# Mutating a nanobody against a bacterial ACT domain protein

The nanobody covered a surface of a bacterial ACT domain-containing protein built mostly from β-strands and neighboring loops. This patch mixed tyrosines and aliphatic side chains with polar and charged groups.

Target sequence: MAFRIRRVEYFYATVQDQPGEGYKLLSLLADLGINLLAFTAIPVGPLRTQLTLFPEDSGKMESEVKKSGLVLDGPHRALLVQGDDELGALATVHERLYEANVNVYASSAVTDGRGNYGYILYVRPEEYERAATALEV

Starting nanobody: EVKLVESGGGLVQPGGSLRLSCAASGSSSRFQIMGWYRQTPGKQRDLVADIDITGDTNYGDSVKGRFTISRDNTKNTVYLQMNSLKPEDTAVYYCYGYLGPGRHYWGQGTQVTVSS

A model of the two together, with the target as the first chain:
Amino acid sequence: MAFRIRRVEYFYATVQDQPGEGYKLLSLLADLGINLLAFTAIPVGPLRTQLTLFPEDSGKMESEVKKSGLVLDGPHRALLVQGDDELGALATVHERLYEANVNVYASSAVTDGRGNYGYILYVRPEEYERAATALEV
Amino acid sequence: EVKLVESGGGLVQPGGSLRLSCAASGSSSRFQIMGWYRQTPGKQRDLVADIDITGDTNYGDSVKGRFTISRDNTKNTVYLQMNSLKPEDTAVYYCYGYLGPGRHYWGQGTQVTVSS
């Protein structure tokens, strides 16, 4: 199995659950030249959607937030698994975290349809360094 | 352990006011969303008000103009000022907090009763 694990950062934005709210934020980020590794949108209560934004360049994201008055919460830390054998790699990763007594409280996996995948692991802030150590990153 | 504790409920006459407070403990992270829901027997919990980390608010239609939600991010505390209370506001009020995907928290509830 061939996979790489890296430390990544992400930011939260919460929008009203209305047409176009997520699009407005993504358009702003594109205008600022901010590329994303991943993006999720999850409803929270009846009227809100939380967006989770994984920038390629976290420092650029932080800088643009400060300059533009854009309000994002972050950075927060997660782990990204990348590779070409999703099933075997995911099991290995979870086994190592289980043995280190680390809880993955949320995760997301996606493939490009050509054999490559990305797998995001969320762990509690107080367990992050233990998780990174267990995964040798 | 993350824990939400409500206070400020009670019995009040129609037209009166109450202020609910909810303090969070056990989290070093700020809540992305905090809010209040209410429930009467036999019904689902309804949104009363919520407020996000930036101070952006939502209100249920039946409380707009009468209730005000606010928060203190430094204390992870949310408040609900309830004015012009009506008998139909009688319910158990639950504090809600959201820290991120899969991390939803509820308080035990506080009774608000509006009766003459």

All structures and binding outcomes here were predicted from models rather than measured. Each design was made from the best sequence so far, called the template, and compared with it. Residues are numbered sequentially along each chain, not by an antibody scheme.

## 1. N58E

In the nanobody's CDR2, N58 hydrogen-bonded to target Q16 and rested against target L47. Glutamate here gave a predicted loss and was dropped. The complex could not be modelled reliably, so contacts offered no explanation, though another negative charge may have suited the already acidic CDR2 poorly.

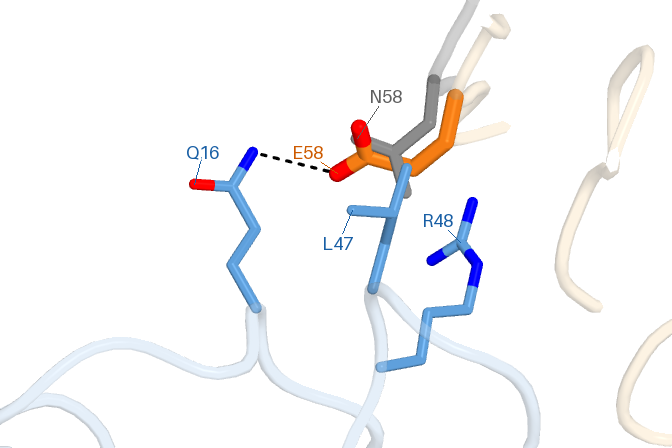
N58E is shown with the old side chain in gray, the new one in orange, and target Q16, L47 and R48 in blue. Only one of the repeated predictions is pictured each time, with dashes for its possible hydrogen bonds; the text follows the consensus of the predictions, so the two can differ.

## 2. Y98E

CDR3 residue Y98 lay against target V44 and Q50, hydrogen-bonding to the latter. With glutamate in its place, the design scored below the template. E98 reached only V44, while binder P101 traded target I42 for Y122. The ring probably supplied both a broad packing surface and the reach to bond with Q50.

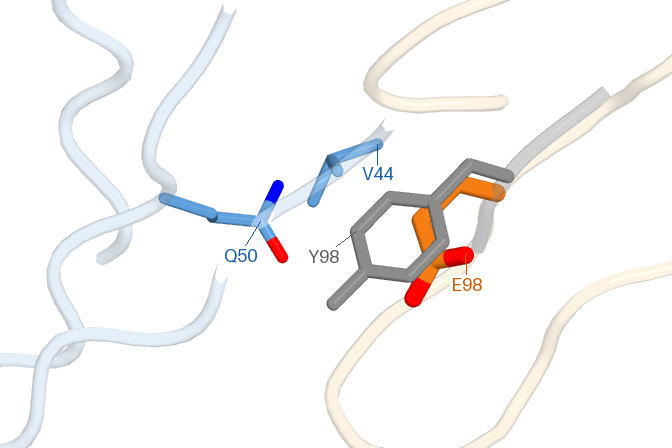
Y98E is shown beside target V44 and Q50.

## 3. I53F

I53, in CDR2, touched target D73. Phenylalanine was predicted to stabilize the complex, and I53F entered the template. F53 spread across target V71, L72 and D73, suggesting that the larger, flat side chain covered this partly hydrophobic loop better.

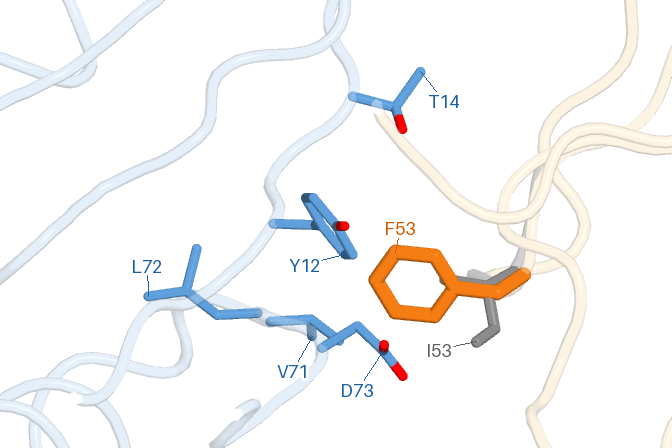
I53F appears with target V71, L72 and D73.

## 4. F53L

Leucine replaced the new phenylalanine that spanned target V71, L72 and D73. The modelled interface deteriorated, so F53 stayed. Like the original isoleucine, L53 contacted only D73. Hydrophobicity alone was apparently insufficient without the size and shape to cover the loop.

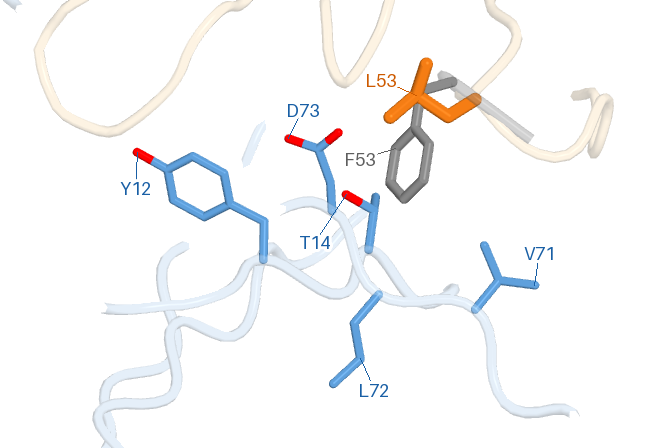
F53L is drawn against target V71, L72 and D73.

## 5. R103I

R103 in CDR3 leaned on target Y105, close to the like charge of target R124. Changing it to isoleucine brought a predicted loss, and arginine was retained. I103 still touched Y105 and removed the possible repulsion. Arginine's long, cationic side chain may simply have been a better partner for the aromatic ring.

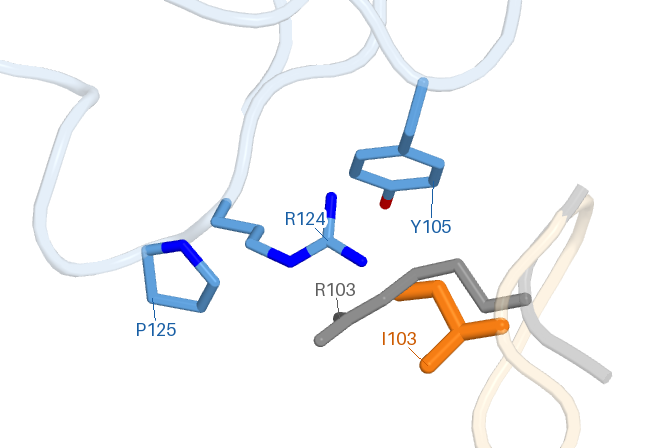
R103I is shown near target Y105, R124 and P125.

## 6. N58A

Binder N58, with its hydrogen bond to target Q16 and contact with target L47, was trimmed to alanine. The design scored about level with the template, which was kept. A58 still met L47 but lost the bond. That bond therefore seemed dispensable, and the earlier glutamate penalty more likely came from added charge or bulk.

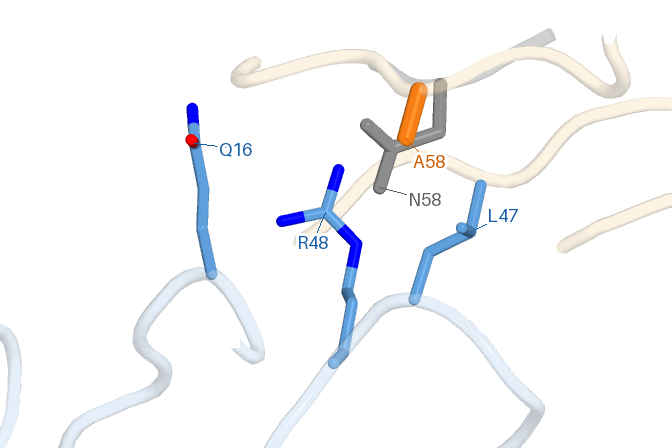
N58A appears beside target Q16, L47 and R48.

## 7. D52S

CDR2 residue D52 sat against target T14 and formed a salt bridge with target R48. Serine was predicted to destabilize the complex and was not adopted. S52 only grazed R48, and binder I33 lost its contact with T14. Aspartate likely contributed both charge pairing and a close local fit.

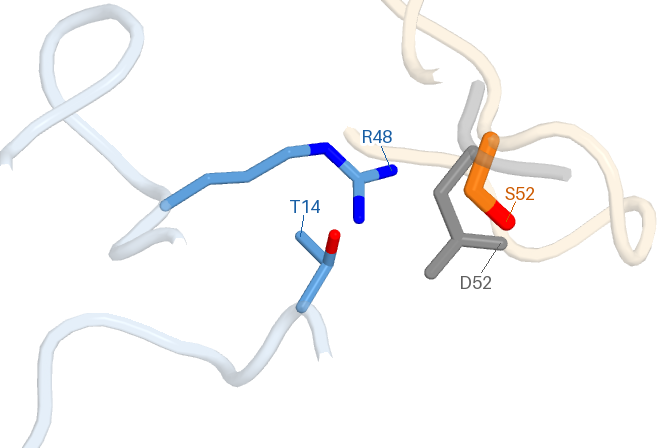
D52S is drawn with target T14 and R48.

## 8. Y96N

Y96, at the base of CDR3, contacted target V44. Asparagine left the prediction essentially unchanged, and the template kept its tyrosine. N96 made no consistent contact with the target, so this position appeared to add little, perhaps because binder I33 and Y98 also covered V44.

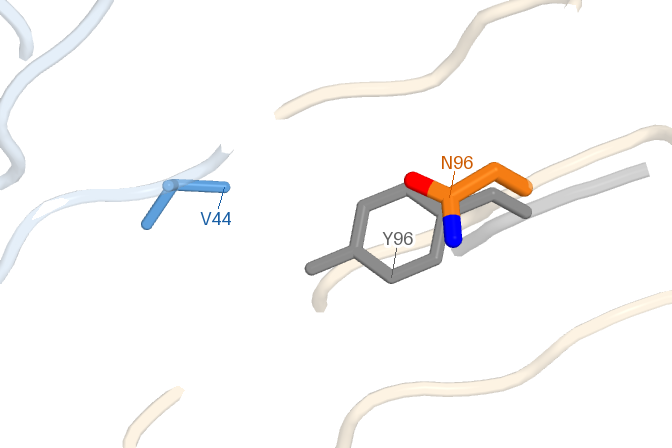
Y96N is shown next to target V44.

## 9. S29E

In CDR1, S29 only brushed P125 in a target helix. Glutamate produced a predicted gain, and S29E joined I53F in the template. E29 settled against P125 despite the nearby negative charge of target E126. The benefit plausibly came from the longer side chain reaching the proline ring.

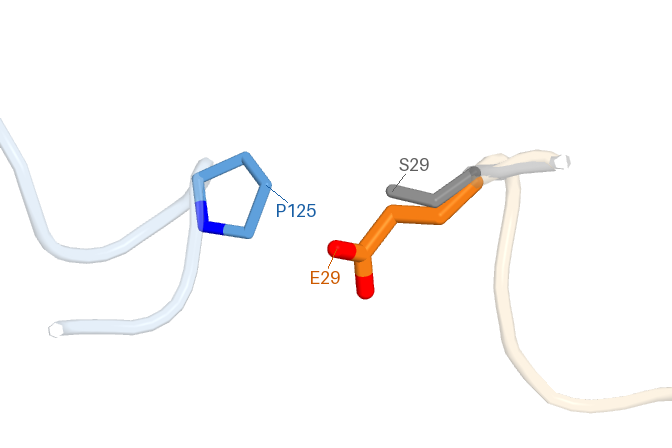
S29E appears with target P125.

## 10. D56S

D56 in CDR2 hydrogen-bonded to target Q16 and held target R48 through a salt bridge and a backbone hydrogen bond. Serine gave neither a predicted gain nor a loss, so the template stood. Only the backbone bond survived. With binder D50 and D52 already pairing with R48, this additional acid may have been redundant.

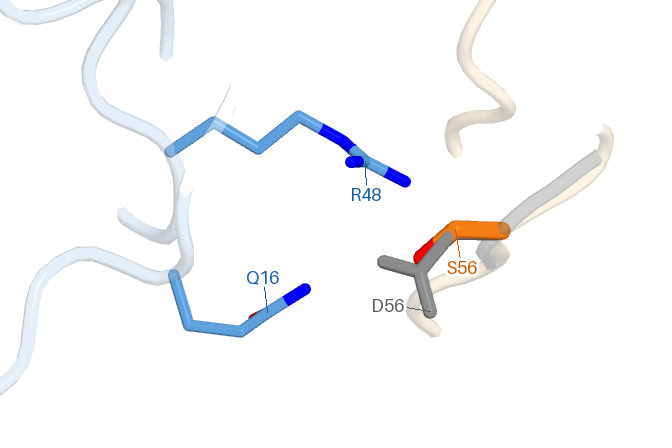
D56S is drawn beside target Q16 and R48.

## 11. F53M

Binder F53, lying across target V71, L72 and D73, was changed to methionine. This design scored below the template and was set aside. M53 reached the same residues, but the salt bridge from binder R30 to target D73 disappeared. A rigid ring may have packed better and supported neighboring contacts in a way the flexible chain could not.

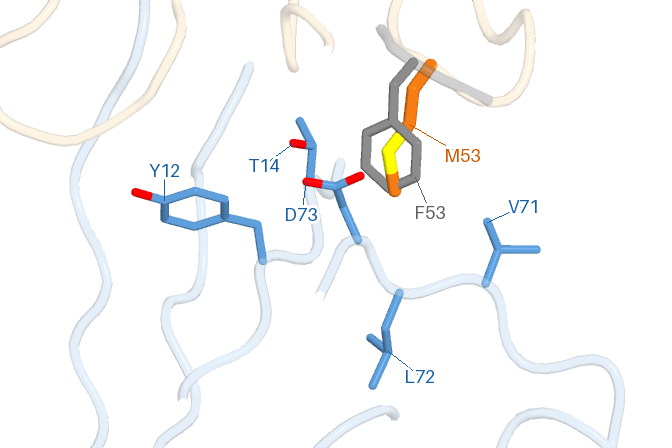
F53M is shown against target V71, L72 and D73.

## 12. G100H

G100 in CDR3 made only glancing contact with target Y12 and Q50. With histidine there, the modelled interface deteriorated, and glycine stayed. H100 contacted target Y10, Y12, Q50 and T52, hydrogen-bonding to T52. However, binder Y98 lost its bond to Q50, and binder P101 lost target Y12 while gaining Y105. The added bulk seemed to win contacts at its neighbors' expense.

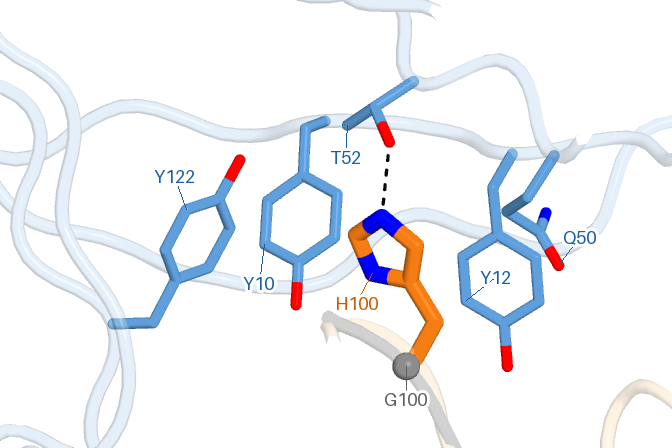
G100H appears among target Y10, Y12, Q50 and T52.

## 13. P101S

P101 in CDR3 rested on target Y12 and I42. The modelled interface improved with serine, and P101S was carried forward. S101 hydrogen-bonded to target Y12, made a backbone hydrogen bond with target Q50 and touched target Y122. Binder R103 also gained a hydrogen bond to target Y105. Replacing proline supplied a hydroxyl, a backbone NH and more flexibility, which probably let the loop meet these polar groups.

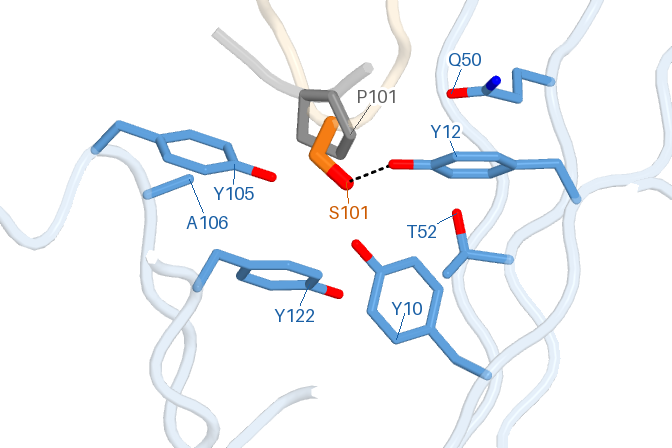
P101S is drawn with target Y12, Q50, Y105 and Y122.

## 14. Y98R

Arginine replaced binder Y98, which still contacted target V44 and hydrogen-bonded to target Q50. The predicted loss was large, and tyrosine remained. R98 kept only V44. Binder G100 gained backbone bonds to target Y12 and Q50, and S101 reached target Y105, but binder E29, I33 and framework L47 lost target P125, T14 and P46, respectively. Such scattered changes suggested that the whole nanobody had shifted. Neither charged replacement reproduced tyrosine's fit against Q50.

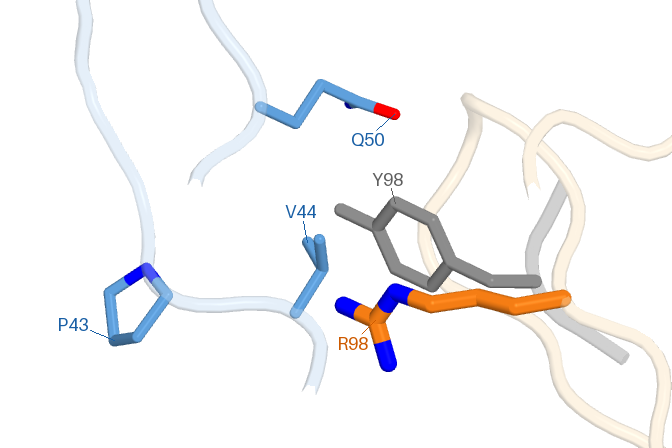
Y98R is shown near target P43, V44 and Q50.

## 15. G100H

Histidine was tried again at binder G100, which skimmed target Y12 and Q50, now with S101 next door. The design scored far below the template and was discarded. H100 touched target Y12 and Y105 and hydrogen-bonded to Y12, while binder S101 and R103 lost their bonds to those tyrosines. Binder D52 also exchanged packing against target T14 for a hydrogen bond. Histidine apparently disrupted the network that came with P101S, which could explain the larger penalty.

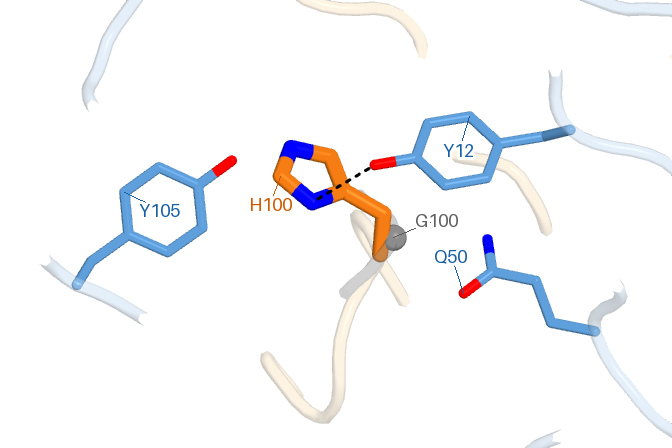
G100H appears beside target Y12, Q50 and Y105.

## What the predictions favored

The best design was number 13, carrying S29E/I53F/P101S. It scored far above the starting nanobody, and its interface was modelled with confidence.

Final sequence: EVKLVESGGGLVQPGGSLRLSCAASGSSERFQIMGWYRQTPGKQRDLVADIDFTGDTNYGDSVKGRFTISRDNTKNTVYLQMNSLKPEDTAVYYCYGYLGSGRHYWGQGTQVTVSS

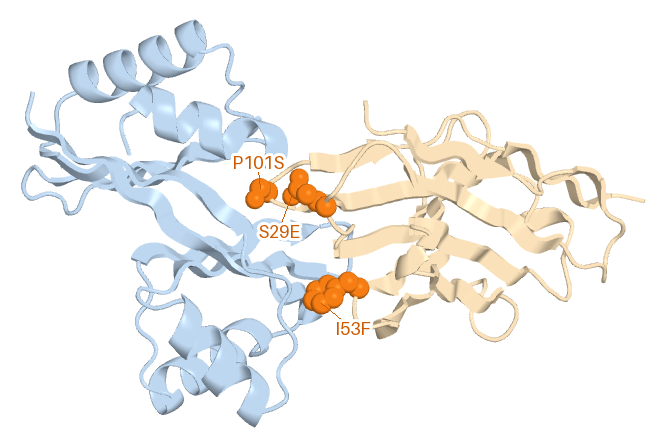
The final complex is shown with the target in pale blue, the nanobody in pale orange and the S29E/I53F/P101S side chains as orange spheres.

In CDR2, the predictions favored an aromatic ring at 53 over target V71, L72 and D73, and aspartate at 52 against target R48. In CDR1, they preferred glutamate to serine at 29, where it reached target P125. Binder R30, Q32, I33 and D50 also contacted the target but were never varied.

CDR3 did best with tyrosine at 98 against target V44 and Q50, glycine at 100, a small hydrogen-bonding residue at 101 near target Y12, and arginine at 103 on target Y105.

D56S, N58A and Y96N were each tolerated, so some visible contacts seemed to matter little. The models argued against aliphatic residues at 53, charged residues at 98, glutamate at 58, removal of the charged side chains at 52 or 103, and bulk at 100 that displaced neighboring hydrogen bonds.